Client: The target is 4a-hydroxytetrahydrobiopterin dehydratase from unclassified Chloroflexota.

Target sequence: MQENKNNIINLRNFVDTYLDWKVISPVDQKFLPFHEQLIREYEFSSDKHTYEFAYAVLVLAEKHNHHPTLIAEWHKVTLVWSTHSQKTITELDIEMAKLSDEIYQKIINREF

Starting minibinder: NPNLKLRLDFDDDGNIEVEITIEIDGETFTYYEPIRADEDDSDDEVKELFEFVLSLLKIFIKLQ

Backbone model:
């Protein structure tokens, strides 16, 4: 069982530091998702970099046995991290978001 | 110039919807597959799906 106070503090620190990540929350039963999730959009200069990022994130997901919602289109990837079994954002989701950002920085810094 | 759009979407119950759109020479081809978490062999189906998606991404990277 996750420690709720530690998760809340860690999530607050994360979103205060990683300003491109947002928490999306349920609005009502008519909309998915029904629980809090971390979301970010990543923009790229090329389709190649877009696909490289999607590939690397899915490899990361397989390594940790934890998979995001991923939408890749038009030089953009949208990632959503959440723990469906716990219906919340966990410390693993925060770790995955940080690692996703590291992958992104490596890809965009190779443009030269 | 072939183009790939990929959507892997998890719902609140752990079900996955996959949508793959490939655009070739102005024509669009869409593949859709739902995977339900409560089906028999669902773990194997998810693994096969991700392996397929990874292979597809490698192909499109090379095409660029």
């Amino acid at each position: 069982m996750q420690e709720n106070k530690n998760n809340i503090i860690n999530l607050r620190n994360f979103v205060d530091t990683y300003l491109d990540w947002k928490v999306i929350s349920p609005v009502d039963q008519k909309f998915l998702p029904f629980h809090e999730q971390l979301i970010r959009e990543y923009e790229f200069s090329s389709d190649k970099h877009t696909y490289e990022f999607a590939y690397a994130v899915l490899v990361l997901a397989e390594k940790h046995n934890h998979h995001p919602t991923l939408i890749a289109e038009w030089h953009k990837v949208t990632l959503v991290w959440s723990t469906h079994s716990q219906k919340t954002i966990t410390e693993l989701d925060i770790e995955m978001a940080k690692l996703s950002d590291e992958i992104y920085q490596k890809i965009i810094n190779r443009e030269f | 110039n072939p183009n790939l759009k990929l959507r892997l979407d998890f719902d609140d119950d752990g079900n996955i919807e996959v949508e793959i759109t490939i655009e070739i020479d102005g024509e669009t081809f869409t593949y859709y597959e739902p995977i339900r978490a409560d089906e028999d062999d669902s773990d194997d189906e998810v693994k096969e799906l991700f392996e397929f998606v990874l292979s597809l991404l490698k192909i499109f990277i090379k095409l660029q």

Consultant: All structures and binding effects here are computed predictions, so experiments might show something different.

Client: Say we engineer D12E+L54P into the binder. Gain, loss, or no real change in binding?

Consultant: A large predicted loss. The binder's helical L54 rests against target Y55, L58 and V59, while proline keeps only Y55. Binder loop residue 12 leaves target P33 and H35 for H84, and the binder shifts. Proline may distort the helix, though the two mutations aren't separated. The start remains our reference.

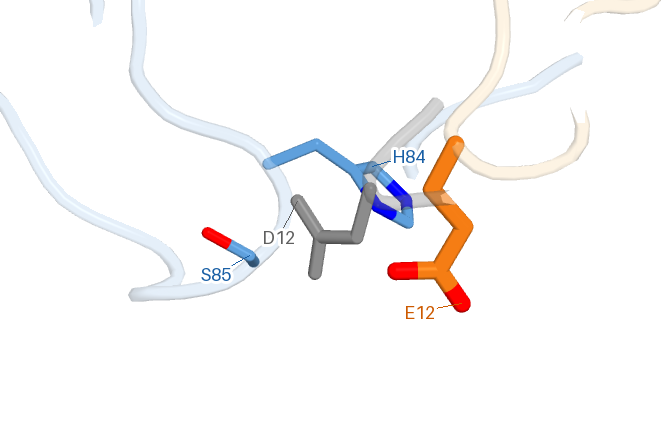
D12E near target H84 and S85, with the old binder overlaid on the new pose, the old side chain gray, the new orange and target residues blue. Throughout, dashed lines are the polar contacts of just the one model drawn; only those that persist from model to model count as bonds in the text.

Client: What's your best estimate: does K5S+L6K+F10I strengthen, weaken or preserve binding?

Consultant: Weakens it greatly, by this estimate. On the binder's first strand, K5 meets target E73, L6 meets L70, and F10 lies against H67, P68 and H84. The candidate has no reliable placement. Putting a charge beside the target's nonpolar L70 is one plausible cost.

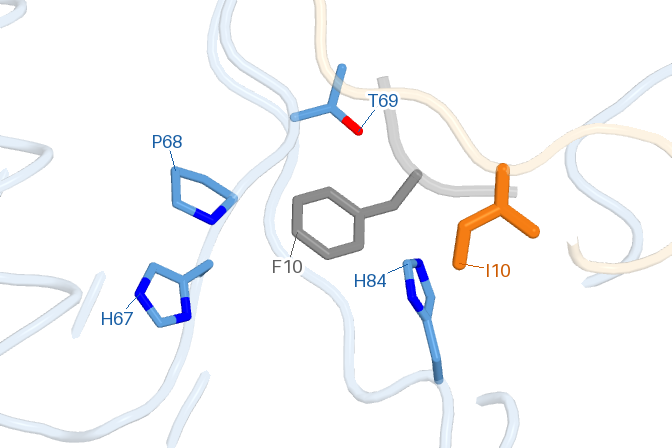
F10I overlaid on the earlier pose, with target H67, P68, T69 and H84.

Client: So if I introduce F10E+F50R, does binding go down?

Consultant: No, it's predicted to go up. On the binder helix, F50 touches target L58, E62 and H67; arginine keeps H67 and forms a salt bridge with E62. Binder E10 retains only target H67, while binder D11 and D12 pick up H84. This patch may suit polar partners, though neither mutation earns the credit alone. This candidate becomes the reference.

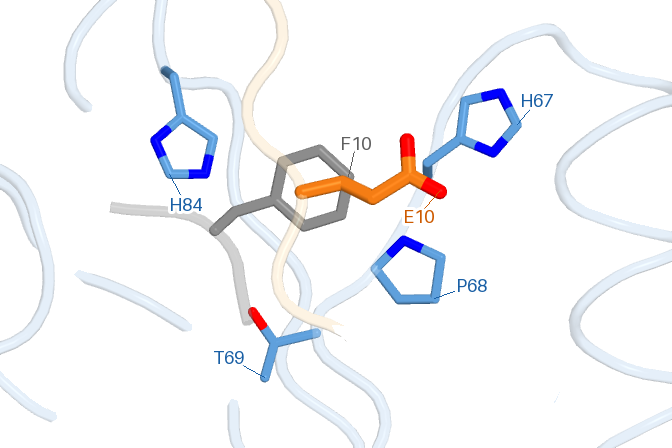
F10E with target H67, P68, T69 and H84.

Client: Is L6N+K58Y+F60W harmful or helpful to the complex?

Consultant: Very harmful in the prediction, with no dependable bound arrangement. In the reference, binder L6 touches target L70 and pairs its backbone with A72, while binder K58 and F60 meet target Y55 and Y51. Asparagine may suit that strand poorly, or the larger rings may crowd the tyrosines.

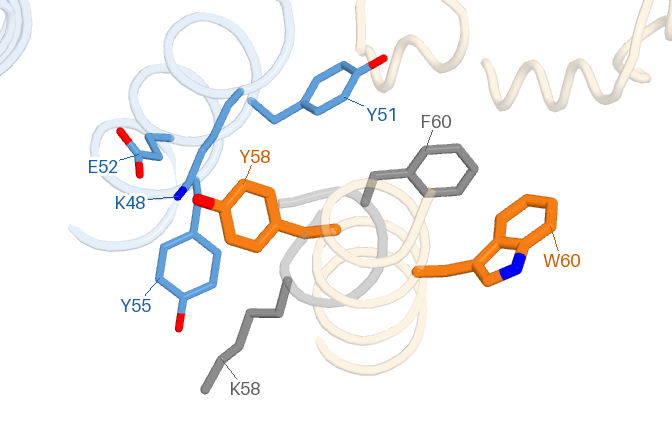
F60W and K58Y overlaid on the earlier pose, with target K48, Y51, E52 and Y55.

Client: Suppose we build in L6H+D12E. Gain, loss, or no real change?

Consultant: A heavy computed loss, and the binder's position becomes uncertain. Binder D12 hydrogen-bonds to target H84 and S85 in the reference, which a longer side chain could upset. Histidine also puts another polar group where binder L6 meets target L70.

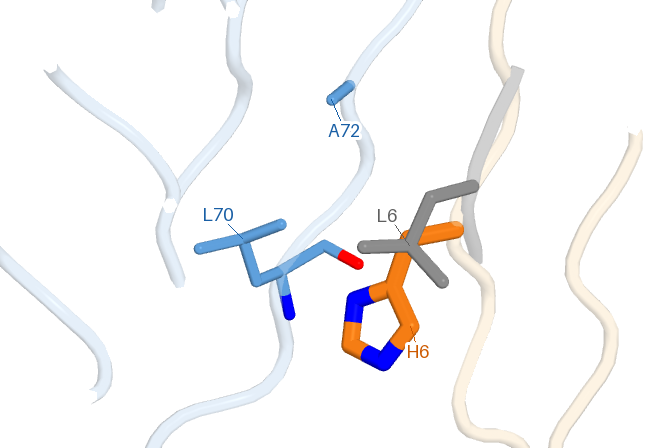
L6H overlaid on the earlier pose, with target L70 and A72.

Client: Would you estimate that L8Y+L54K+L57R strengthens, weakens or preserves binding?

Consultant: Weakens it sharply, as modelled, leaving no trustworthy pose. These binder leucines cover a target helix: L8 touches target L58, L54 touches target Y55 and L58, and L57 touches target Y51, A54 and Y55. A bulky ring and two charges probably fit that largely nonpolar surface badly.

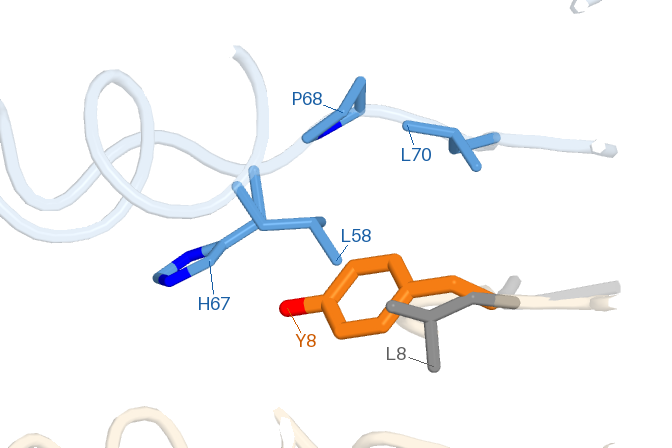
L8Y with target L58, H67, P68 and L70.

Client: If I introduce L8M+L57K+F60L, does binding go down?

Consultant: Yes, predicted binding drops steeply, and no clear pose emerges. Binder positions 8 and 60, which face target L58 and Y51, stay hydrophobic. That makes lysine at binder 57, beside target A54 and the tyrosines, my main suspect, although it isn't isolated.

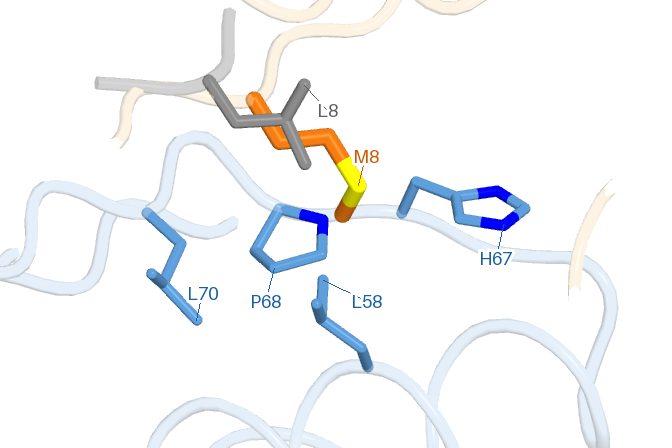
L8M with target L58, H67, P68 and L70.

Client: Does L8I+D9S+F60M harm or help the complex?

Consultant: It's predicted to help. Binder residue 8 moves its side-chain contact from target L58 to L70 and keeps its backbone bond to L70. Binder S9 touches target T69 without aspartate's hydrogen bond, and binder M60 stays on target Y51. Isoleucine's preference for strands may contribute, but the contacts don't single out a cause. All three mutations carry forward into the new reference.

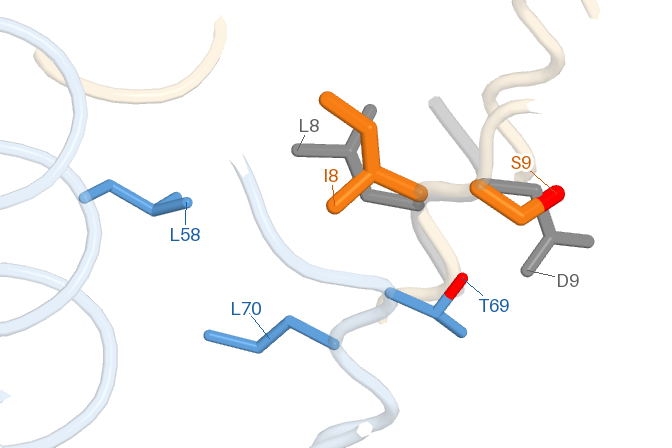
L8I and D9S with target L58, T69 and L70.

Client: Say we engineer in R7V+L57R. Gain, loss, or no real change?

Consultant: A large modelled loss, without a credible bound structure. The mutations replace binder R7, which lies along target I71, and again put a charge at binder 57. I infer that the surface around target Y51, A54 and Y55 prefers a nonpolar partner.

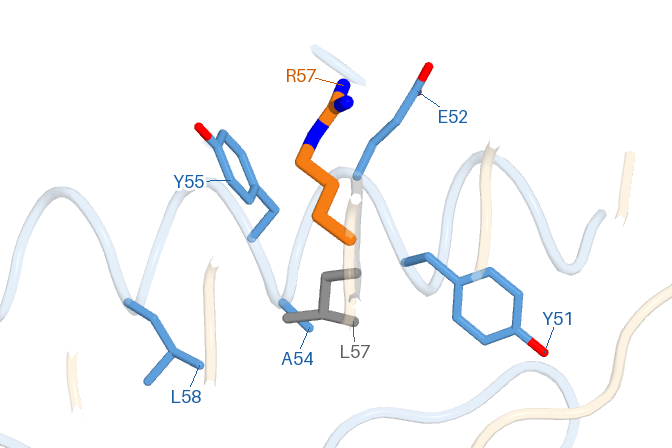
L57R overlaid on the earlier pose, with target Y51, A54, Y55 and L58.

Client: By your estimate, does D12W+L54Y strengthen, weaken or preserve binding?

Consultant: Weakens it, by this prediction. Binder W12 spreads over target H35, Q37, H84 and K87 but lacks aspartate's hydrogen bonds to the histidines. Binder Y54 keeps target Y55 and trades L58 for V59. The extra bulk apparently doesn't repay what is given up.

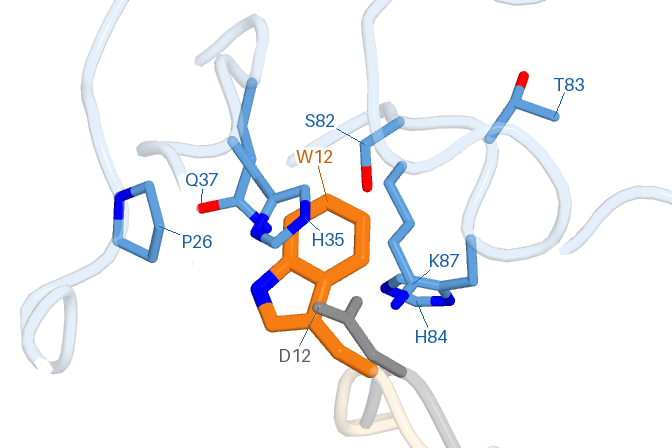
D12W with target residues including H35, Q37, H84 and K87.

Client: So with R50T+I61D, does binding go down?

Consultant: Yes, it's expected to fall a long way. Binder I61 nestles among target K48, Y51, E52 and Y55, whereas aspartate makes no lasting contact, perhaps repelled by E52. Binder residue 50 loses its hydrogen bond to target H67 and meets Y55 and L58 as the pose shifts.

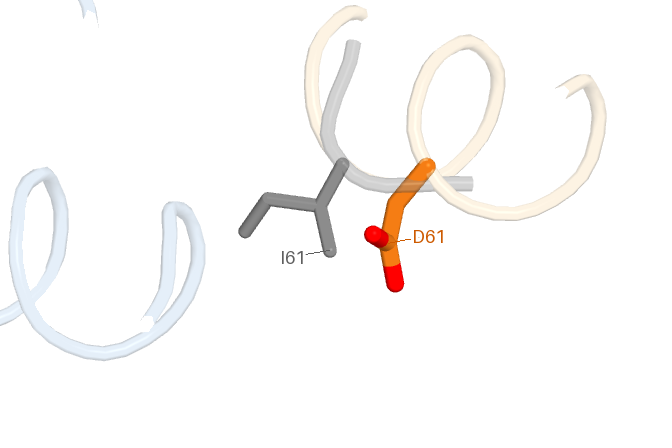
I61D, with the old binder overlaid on the new pose.

Client: Is R50P+L57A harmful or helpful?

Consultant: Strongly harmful, as computed, and the binder can't be placed with confidence. Proline removes the side chain that bonds to target H67 and may bend the binder helix. Alanine is probably too small to fill leucine's place against target Y51, A54 and Y55.

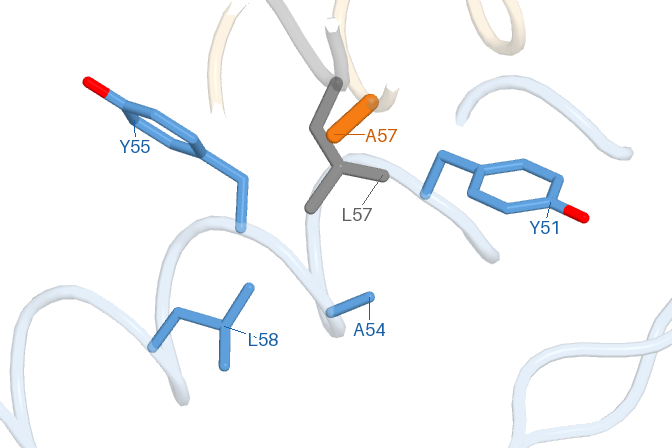
L57A with target Y51, A54, Y55 and L58.

Client: Suppose we make R7I+L54I+L57V. Gain, loss, or no real change?

Consultant: A major predicted loss, with no settled pose. Binder 54 and 57 remain hydrophobic, but side chains that branch near the backbone suit helices less well and may fit differently around target Y55. Shape may therefore matter too, although replacing binder R7 beside target I71 could contribute.

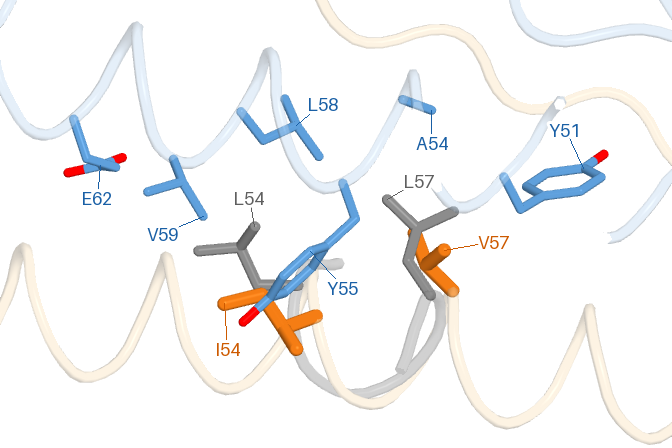
L57V and L54I with target Y51, A54, Y55, L58, V59 and E62.

Client: Do you expect S9A+K58R to strengthen, weaken or preserve binding?

Consultant: Preserve it, by this prediction. Binder R58 keeps lysine's contact with target Y55 and adds a hydrogen bond, while binder A9 only grazes target T69. The changes may offset each other or both matter little. The reference stays.

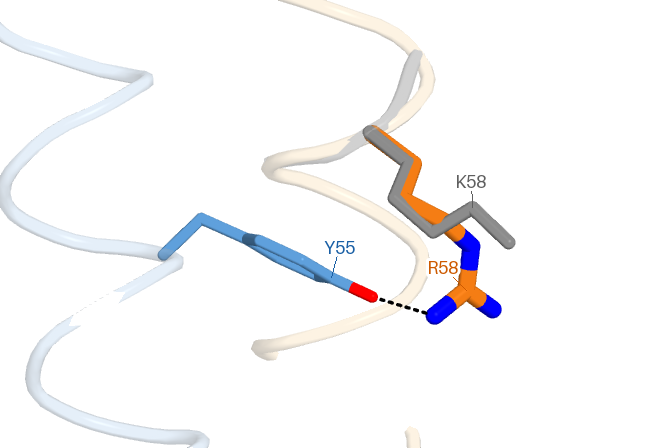
K58R with target Y55.

Client: If I introduce L4A+R50K+I61Y, does binding go down?

Consultant: Yes, modelled binding falls sharply, and the pose is unresolved. Alanine trims binder L4, which leans on target Y51, and lysine may not reproduce arginine's bond to target H67. Tyrosine may also be too large for the space binder I61 occupies beside target Y51 and Y55.

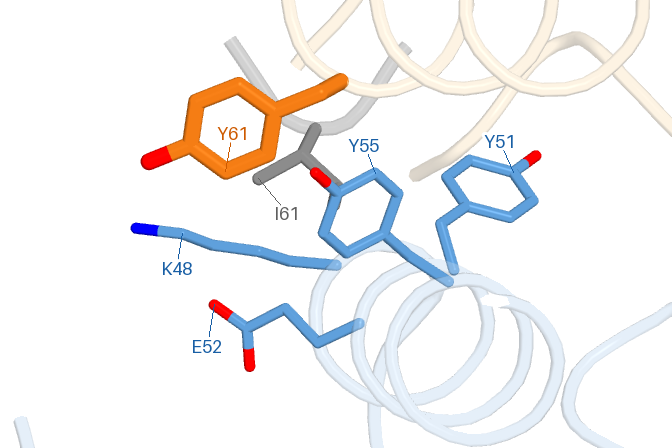
I61Y overlaid on the earlier pose, with target K48, Y51, E52 and Y55.

Client: Is N3T+L4M+D44K harmful or helpful to the complex?

Consultant: Neither; it's predicted to be roughly neutral. Binder residue 3 only brushes target D47 and Y51 either way, and binder M4 keeps leucine's packing and backbone hydrogen bond with Y51. Binder 44 has no persistent target contact with either charge. The reference is unchanged.

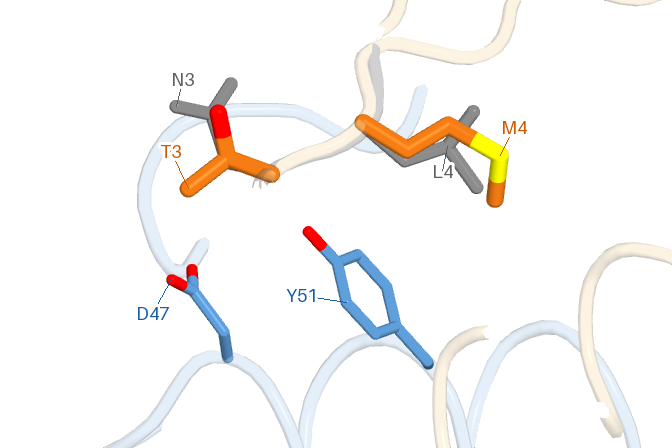
L4M and N3T with target D47 and Y51.

Client: Say we engineer in K5Q+D12E. Gain, loss, or no real change?

Consultant: No real change in predicted binding, so the reference stands. Binder residue 5 leaves target E73 and just skims A72. Binder E12 gives up hydrogen bonds to target H35 and H84 and touches F34. Those bonds seem dispensable, which points toward L54P and L6H in the earlier D12E candidates, though their references differ.

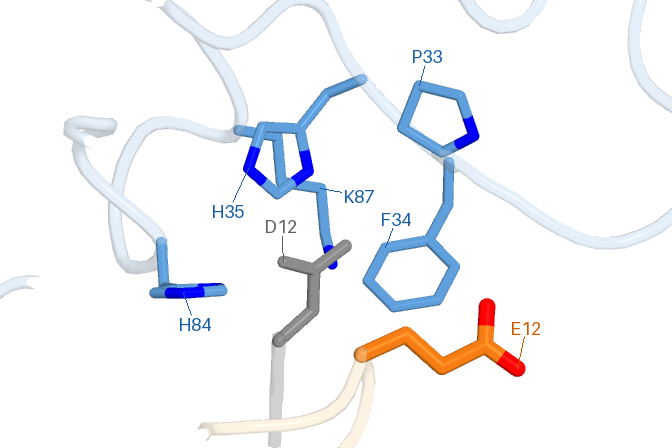
D12E with target P33, F34, H35, H84 and K87.

Client: What's your estimate for K5F+L6F: does it strengthen, weaken or preserve binding?

Consultant: Preserves it, as modelled. Binder F5 adds target W74 to its E73 contact. Binder F6 keeps the backbone bond to target A72 and extends its packing from L70 to A54, L58 and A72. A larger nonpolar side chain appears to fit, but the added contacts bring no clear benefit, and the reference holds.

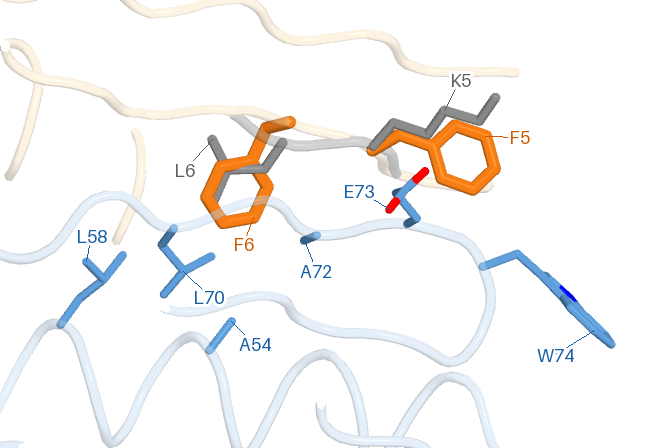
L6F and K5F with target A54, L58, L70, A72, E73 and W74.

Client: Which design is best overall?

Consultant: The one carrying L8I+D9S+F10E+F50R+F60M, which is predicted to bind far better than the start and has a confidently modelled interface.

Its sequence: NPNLKLRISEDDDGNIEVEITIEIDGETFTYYEPIRADEDDSDDEVKELREFVLSLLKIMIKLQ

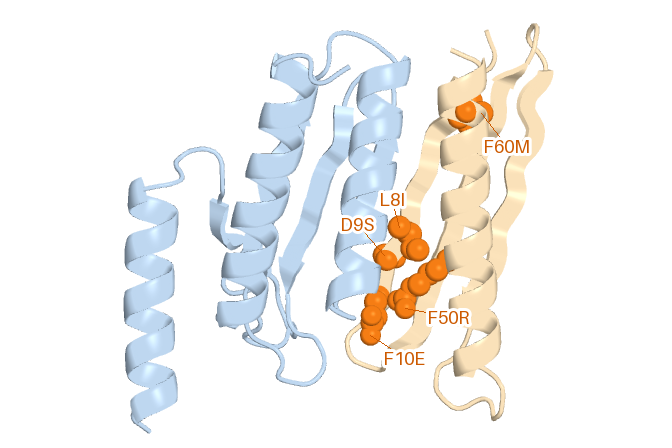
The final complex, with the target pale blue, the binder pale orange and side chains that differ from the start as orange spheres.

Client: What does this target want from a binder?

Consultant: The predictions favor a strand paired with the target's strand, plus a helix covering target Y51, A54, Y55 and L58. Binder positions 6 and 8 make the backbone bonds to target A72 and L70. Leucine or phenylalanine suits 6, and the best design has isoleucine at 8.

On the binder helix, they favor keeping L54, L57 and I61, with a nonpolar residue such as methionine at 60. Near target E62, H67 and H84, they prefer the polar binder pair E10 and R50 to two phenylalanines. Binder positions 3, 4, 5, 9, 12, 44 and 58 each tolerate some change.

They argue against polar residues at binder 6, proline in the helix, and aspartate or tyrosine at 61. Every candidate replacing binder L57 fares far worse, whether the replacement is charged or simply smaller. Because the mutations always come in groups, each preference at a single position remains an inference.